Recognition of FliT by a nanobody

A phenylalanine, with a tyrosine beside it, stands out from a glutamate-rich helical surface of the flagellar protein FliT. This target comes from a bioreactor metagenome, and the binder is a nanobody. All structures and binding effects described here are computed, and none is an experimental measurement.

Target sequence: MKVEEIERLRYFLQEFREKTIEIINLLENEEYDKMDEALSEREEIINSIREINTENDIFKGLCVNLKIIPLEQKLNSMLNLKKVEIQQELNKINNKTSANKNYNKAFSVDSLYLSKKV

Starting nanobody: QVQLVESGGGSVQAGGSLRLSCAASGKTSKIKAMGWFRQAPGKEREGVAALFLGAGLPYYADSVKGRFTVSLDNAKNTVYLQMNSLKPEDTALYYCAALTRASDRVLTASTYDYWGQGTQVTVSA

Predicted structure:
């Protein structure tokens, strides 16, 4: 893997880290109306990472150095918490009216690490 | 809002050099990349070079690799395009552009949010 490609990978992993932190803050502040744009921008970063030809050891090393895994774990924990909260609100609506059930708001943020093409 | 002002255009003979400058002002902290584009009469605007500001990571069109160099002066919020070994086919109106999100499509004009007015480069045979 060439030095230029390693530097490009590091740059986009840093941008991924920054955008993931932004999304965590949006979730903490319940700013859900801003989530679609932030998730779209994060997906664009994922696509850029996917296009960089990379050796698995180098990719893993950069992710460790940039603490990507702990950050992803934090986001996943927050998404799971929000999913439970939304399901609880749907259950209250269903108990009150019993006629309307629409649940399972999916946030999928685990694809970056597994979608990287090796 | 971001404002971009190009300078440094002019006329040279083939084989000569020019240095373009693009000064950014306004909400410059949101700029992730700056690009140089050019448009010759009767042709579409094409990407020439771009720079990711945070990493100093350059991109070049194949037609200018080895001849053009993009660089940044952080203190002045200014991006430069050093153009060496100029050819008549480099004659064009050169534009600076700024992008406020991370994308590797930095040589694609539709990616960019902000544009300068352009500076003319003319290369005589």
């Amino acid at each position: 893997m060439k030095v230029e490609e390693i530097e490009r990978l590091r740059y986009f992993l840093q941008e991924f880290r920054e955008k993931t932190i932004e999304i965590i803050n949006l979730l903490e502040n319940e700013e859900y109306d801003k989530m679609d744009e932030a998730l779209s921008e994060r997906e664009e970063i994922i696509n850029s990472i996917r296009e960089i030809n990379t050796e698995n050891d180098i990719f893993k090393g950069l992710c460790v150095n940039l603490k990507i895994i702990p950050l992803e774990q934090k986001l996943n924990s927050m998404l799971n918490l929000k999913k439970v909260e939304i399901q609880q609100e749907l259950n209250k609506i269903n108990n009150k009216t019993s006629a309307n059930k629409n649940y399972n708001k999916a946030f999928s943020v685990d694809s970056l690490y597994l979608s990287k093409k090796v | 809002q971001v404002q971009l002002v190009e300078s440094g255009g002019g006329s040279v003979q083939a084989g000569g050099s020019l240095r373009l400058s693009c000064a950014a002002s306004g909400k410059t902290s949101k700029i992730k990349a700056m690009g140089w584009f050019r448009q010759a009469p009767g042709k579409e605007r094409e990407g020439v070079a771009a720079l990711f500001l945070g990493a100093g990571l350059p991109y070049y069109a194949d037609s200018v690799k080895g001849r053009f160099t993009v660089s940044l002066d952080n203190a002045k919020n200014t991006v430069y395009l050093q153009m060496n070994s100029l050819k008549p086919e480099d004659t064009a109106l050169y534009y600076c552009a700024a992008l406020t999100r991370a994308s590797d499509r930095v040589l694609t004009a539709s990616t960019y949010d902000y544009w300068g007015q352009g500076t003319q480069v003319t290369v005589s045979a």

The nanobody begins with all three binding loops on the target. Its CDR1 residue Lys32 pairs with FliT Glu15 and Glu18, CDR2 covers FliT Arg8, Tyr11 and Phe12, and CDR3 reaches from Phe12 to FliT Glu44, Ile45 and Ser48. Every replacement is made in the nanobody, and each candidate is built from and compared with the incumbent, the best design so far.

1. Changing Phe52 to Ile in CDR2 gives a large predicted gain. Both side chains rest against target Tyr11 and Phe12, so the contacts alone do not explain it, though the smaller, branched residue may fit more easily beside the two rings. This candidate becomes the incumbent.

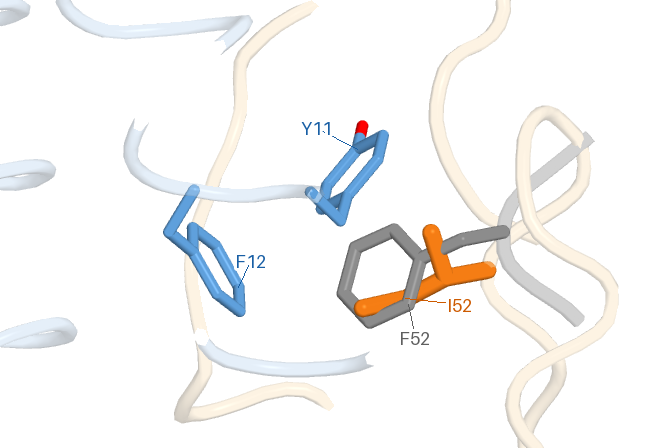
Phe52 to Ile beside target Tyr11 and Phe12, with the old side chain gray, the new one orange and target residues blue. Each close-up shows one of several predicted models, with close polar atoms joined by dashes; the description keeps to bonds found in a majority of the models.

2. With Ala102 to Arg and Asp104 to Glu in CDR3, the candidate ranks worse. Arg102 forms salt bridges with target Glu15 and Glu44 but approaches the like charge of target Lys19, and binder Lys32 loses Glu15. Neither new residue keeps its predecessor's contact with target Phe12, a cost the added ion pairs may not repay.

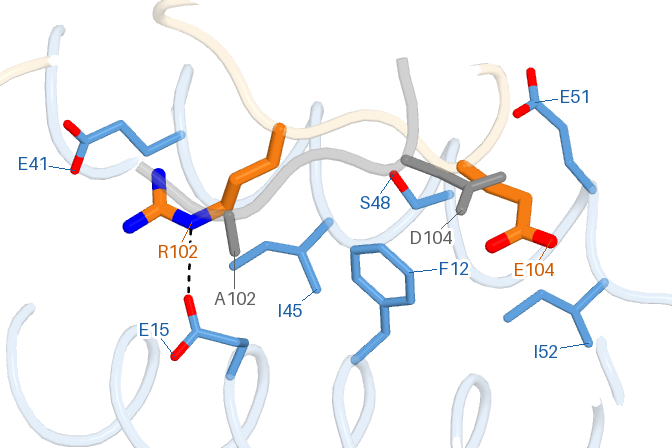
Ala102 to Arg and Asp104 to Glu, with target Phe12, Glu15, Ile45 and Ser48.

3. Replacing Gly54 with Lys and Leu57 with Ile in CDR2 is expected to make a stronger binder. Lys54 reaches target Glu18, where glycine has no steady partner, while Ile57 keeps target Arg8 and Tyr11 but leaves Glu7. The new salt bridge is a plausible contributor, though neither replacement is tested alone. Both are carried forward.

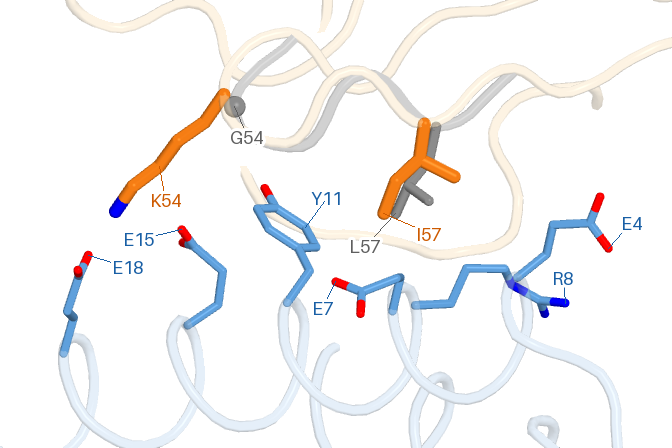
Gly54 to Lys and Leu57 to Ile, with target Glu7, Arg8, Tyr11 and Glu18.

4. For Ser103 to Asn with Asp104 to Trp, the predicted effect is negative. Asn103 lacks serine's hydrogen bond to target Glu44 and only grazes the surface. Trp104 adds contact with target Glu51 but gives up aspartate's salt bridge to target Arg8. Either lost polar interaction could matter.

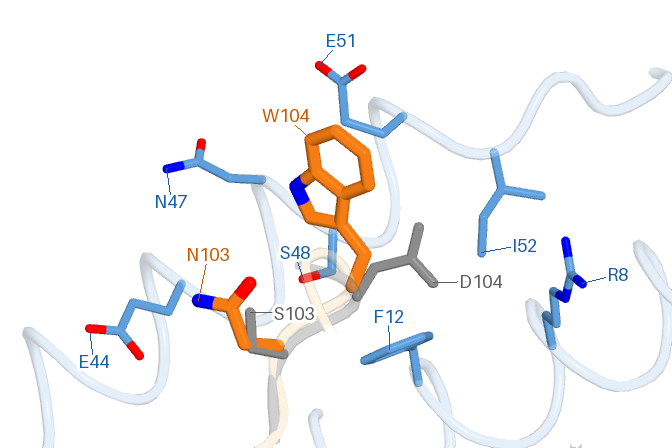
Ser103 to Asn and Asp104 to Trp, with target Arg8, Phe12, Glu44, Ser48 and Glu51.

5. Ser103 to Glu alone brings a large predicted loss. The candidate cannot be placed reliably on FliT, so its contacts are unknown. A likely difficulty is that a small hydrogen-bond donor beside target Glu44 becomes a longer side chain with a repelling charge.

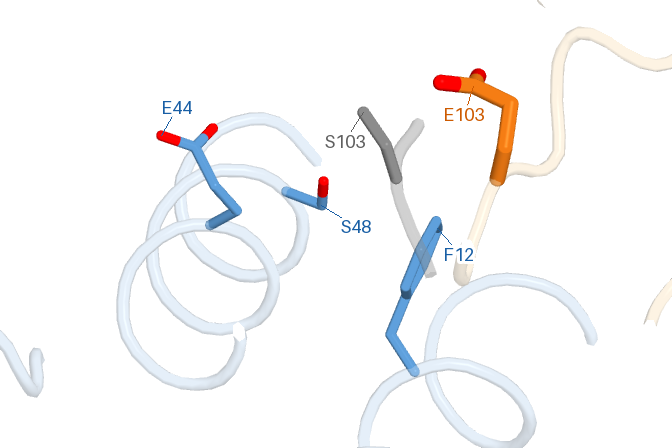
Ser103 to Glu, with target Phe12, Glu44 and Ser48.

6. The candidate carrying Ile52 to Thr and Asp104 to Tyr ranks far worse. Thr52 still touches target Tyr11 but no longer Phe12. Tyr104 trades the salt bridge with target Arg8 for packing against target Glu51 and Ile52. Reduced nonpolar cover from binder position 52 may be responsible, although the two effects are not separated.

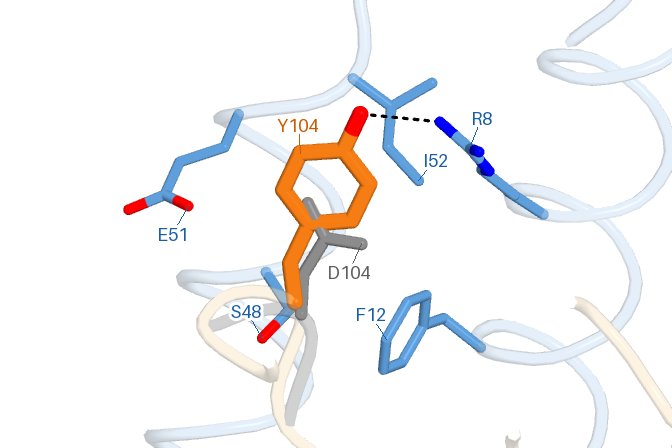
Asp104 to Tyr, with target Arg8, Phe12, Ser48, Glu51 and Ile52.

7. Tyr59 to Asn in CDR2 is expected to give a weaker binder. The tyrosine only brushes target Arg8 and Phe12, and asparagine retains just a faint contact with Arg8. Target Tyr11 also loses binder Ile57 and gains Lys54, suggesting that the ring helps position the loop.

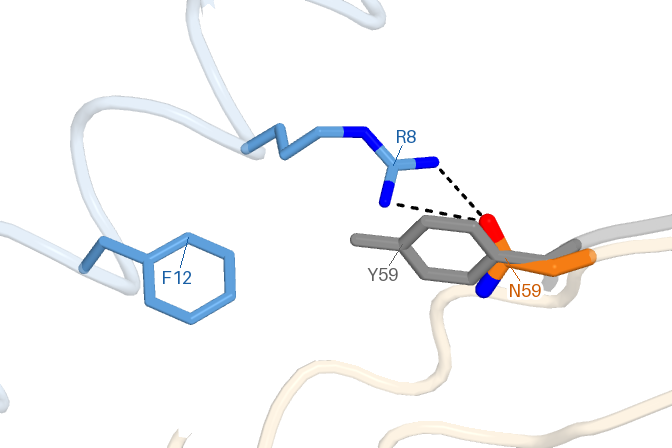
Tyr59 to Asn, with target Arg8 and Phe12.

8. Together, Asp104 to Ile and Arg105 to Trp yield a predicted gain. Ile104 forfeits the salt bridge to target Arg8, keeps Phe12 and the backbone hydrogen bond to Ser48, and adds target Glu51 and Ile52. Trp105 lies against target Asn47, Ser48 and Glu51, whereas arginine has no lasting contact. Broader packing by CDR3 appears to outweigh the lost ion pair, and both replacements join the incumbent.

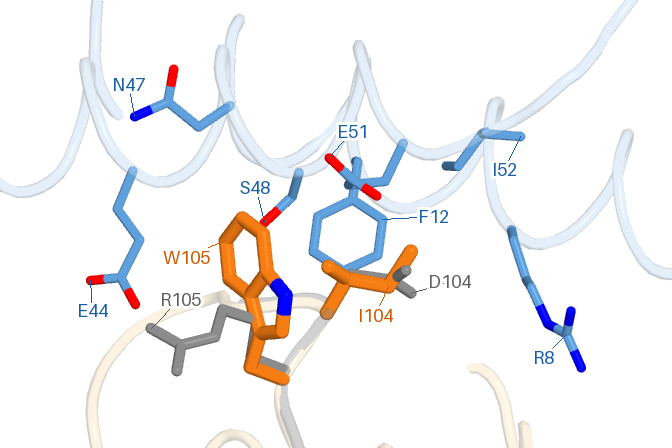
Asp104 to Ile and Arg105 to Trp, with target Arg8, Phe12, Asn47, Ser48, Glu51 and Ile52.

9. Lys54 to Arg leaves the prediction essentially unchanged. In this background either residue leans on target Tyr11 and pairs with Glu15 and Glu18, so a long cationic side chain seems sufficient. The incumbent keeps lysine.

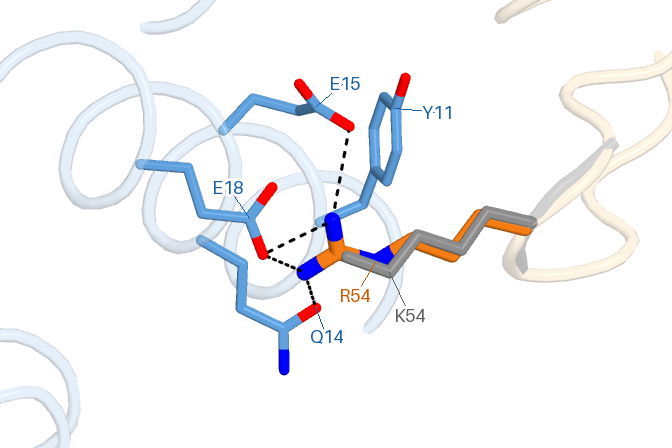
Lys54 to Arg, with target Tyr11, Gln14, Glu15 and Glu18.

10. Ile52 to Phe, combined with Thr111 to Ser in CDR3, ranks worse. Phe52 meets the same target Tyr11 and Phe12 as isoleucine. Target Glu44 loses a marginal contact from binder position 111 and its packing with binder Arg101. The first candidate, which isolates the opposite change at 52, points to phenylalanine as the probable cause.

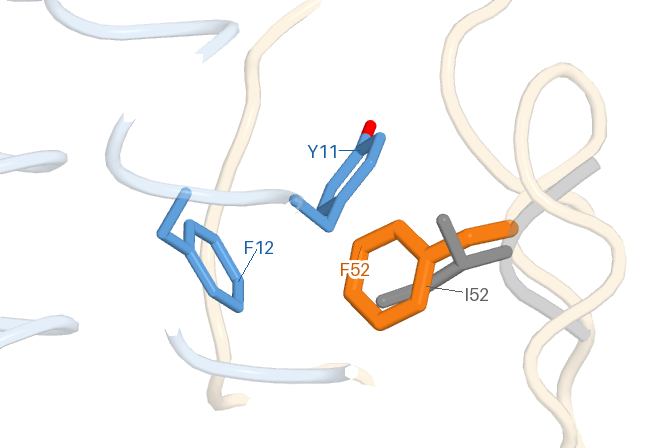
Ile52 to Phe, with target Tyr11 and Phe12.

11. With Ile52 to Met and Tyr59 to Arg, the nanobody is expected to be a much weaker binder. No dependable bound arrangement emerges. Methionine may fit the target's aromatic pair less snugly, and Arg59 would put a positive charge beside target Arg8, but both explanations are conjecture.

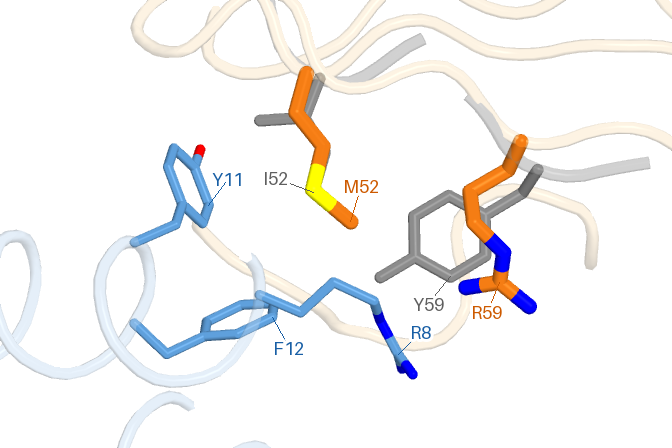
Ile52 to Met and Tyr59 to Arg, with target Arg8, Tyr11 and Phe12.

12. Lys32 to Asp with Ser103 to Ile has a strongly negative predicted effect. The geometry of this complex is uncertain. In the incumbent, Lys32 pairs with target Glu15 and Ser103 hydrogen-bonds to target Glu44, so reversing the charge and removing the hydroxyl presumably spoil the match to these acids.

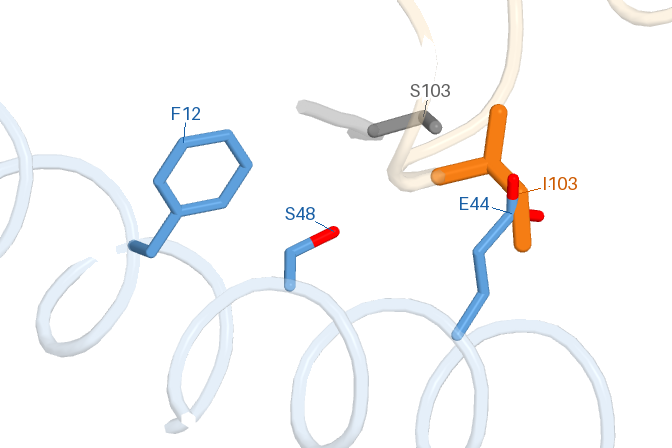
Ser103 to Ile, laid onto the earlier design's pose, with target Phe12, Glu44 and Ser48.

13. Pairing Ile52 to Val with Ala102 to Tyr produces a predicted loss. Val52 falls short of target Phe12. Tyr102 gains hydrogen bonds to target Glu15 and, through the backbone, Glu44, but binder Lys32 switches from Glu15 to target Glu41 and binder Ile57 leaves target Arg8. Thinner packing at 52 or displacement by the bulky ring could offset the new contacts.

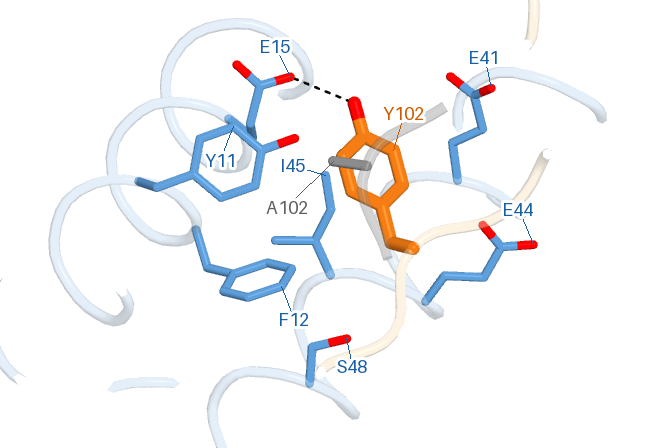
Ala102 to Tyr, with target Phe12, Glu15, Glu41, Glu44 and Ile45.

14. Tyr59 to Ile ranks far worse. The incumbent's tyrosine lies against target Arg8, while the candidate has no well-defined placement. A branched aliphatic group may be a poor substitute for a flat ring, which can stack with arginine.

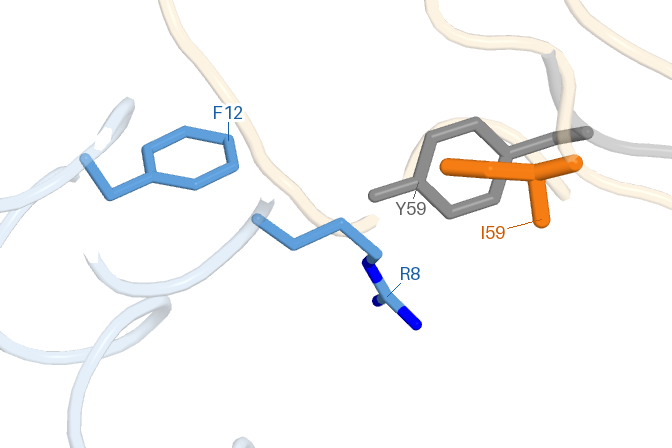
Tyr59 to Ile, with target Arg8 and Phe12.

15. For Tyr59 to Trp, the predicted effect is about neutral. Tryptophan preserves the packing with target Arg8, although binder Ala55 loses target Tyr11. This fits a preference for an aromatic face at 59. Tyrosine stays in the incumbent.

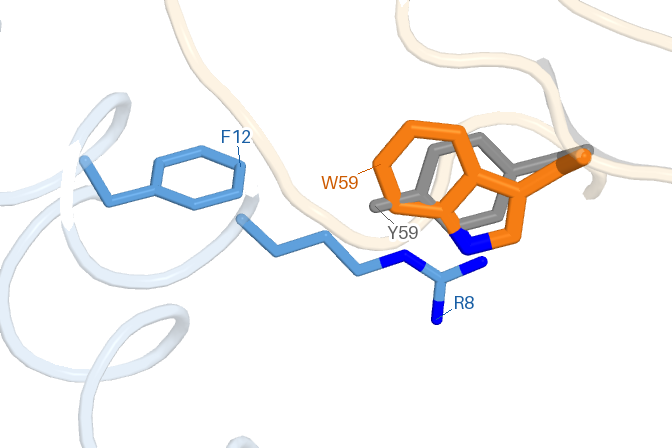
Tyr59 to Trp, with target Arg8 and Phe12.

16. Thr111 to Asn ranks about level with the incumbent and is not adopted. Threonine's glancing contact with target Glu44 disappears, as does binder Arg101's packing against that residue. Both therefore seem dispensable.

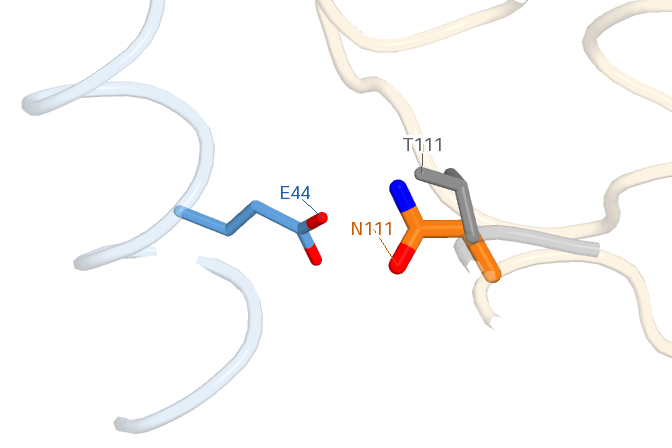
Thr111 to Asn, with target Glu44.

17. Thr100 to Lys and Ile104 to Tyr, both in CDR3, make little predicted difference. Neither residue at 100 steadily engages FliT. Tyr104 keeps target Ser48, Glu51 and Ile52, but target Phe12 loses contact with binder positions 52 and 104. A new contact between binder Ala102 and target Tyr11 may compensate. The incumbent stands.

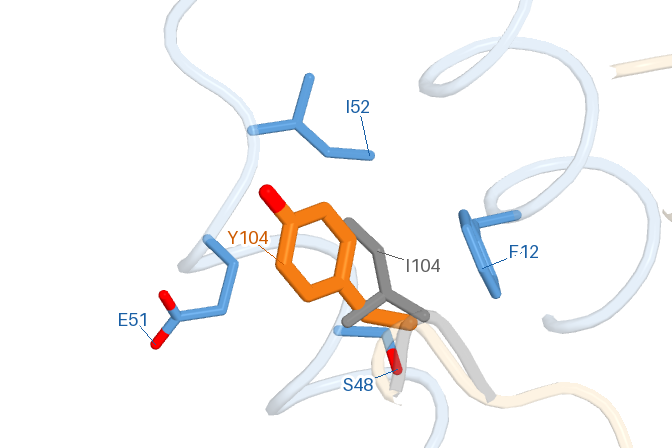
Ile104 to Tyr, with target Phe12, Ser48, Glu51 and Ile52.

18. Trimming Tyr59 to Ala causes a large predicted loss. The modelled complex is too uncertain to give contacts, but a methyl group is unlikely to replace the ring against target Arg8, consistent with the other replacements here.

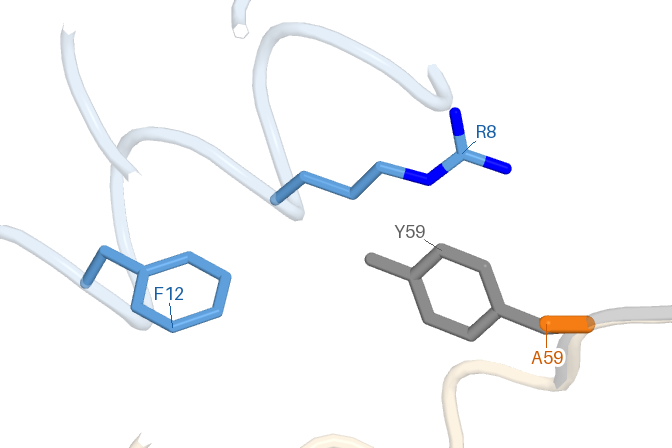
Tyr59 to Ala, laid onto the earlier design's pose, with target Arg8 and Phe12.

The best design is candidate 8, which carries Phe52 to Ile, Gly54 to Lys, Leu57 to Ile, Asp104 to Ile and Arg105 to Trp. It ranks far better than the starting nanobody, and its interface is predicted with confidence.

Final nanobody: QVQLVESGGGSVQAGGSLRLSCAASGKTSKIKAMGWFRQAPGKEREGVAALILKAGIPYYADSVKGRFTVSLDNAKNTVYLQMNSLKPEDTALYYCAALTRASIWVLTASTYDYWGQGTQVTVSA

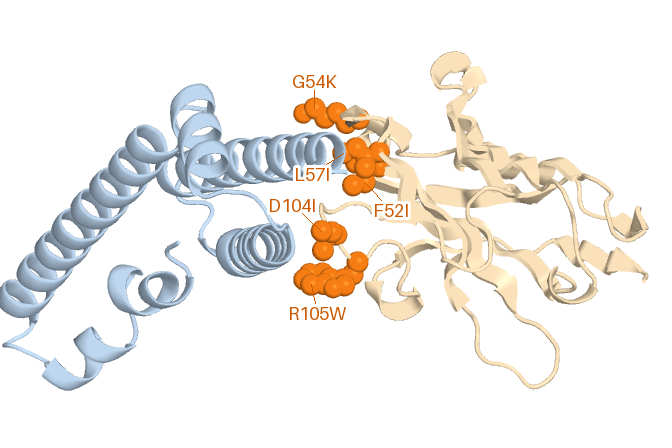
The final complex, with FliT pale blue, the nanobody pale orange and side chains that differ from the start as orange spheres.

Against this target, the predictions favor compact nonpolar side chains around FliT Tyr11 and Phe12. Isoleucine at binder position 52 is the clearest case, accompanied by binder Ala55, Ile57 and Ala102. They also favor an aromatic residue at 59, tyrosine or tryptophan, against target Arg8. Binder Ile104 and Trp105, supported as a pair, extend the packing around target Ser48 and Glu51 while preserving the backbone hydrogen bond to Ser48.

For the acidic border, the favored design offers positive charge and a small hydrogen-bond donor: Lys32 and a lysine or arginine at 54 toward the target's Glu15 and Glu18 patch, and Arg101 and Ser103 toward target Glu44. Single replacements argue against removing the ring at 59, putting glutamate at 103 or keeping phenylalanine at 52. With less certainty, paired replacements discourage threonine, valine or methionine at 52, an acid at 32, and larger residues at 102 or 103, even when these bring new contacts.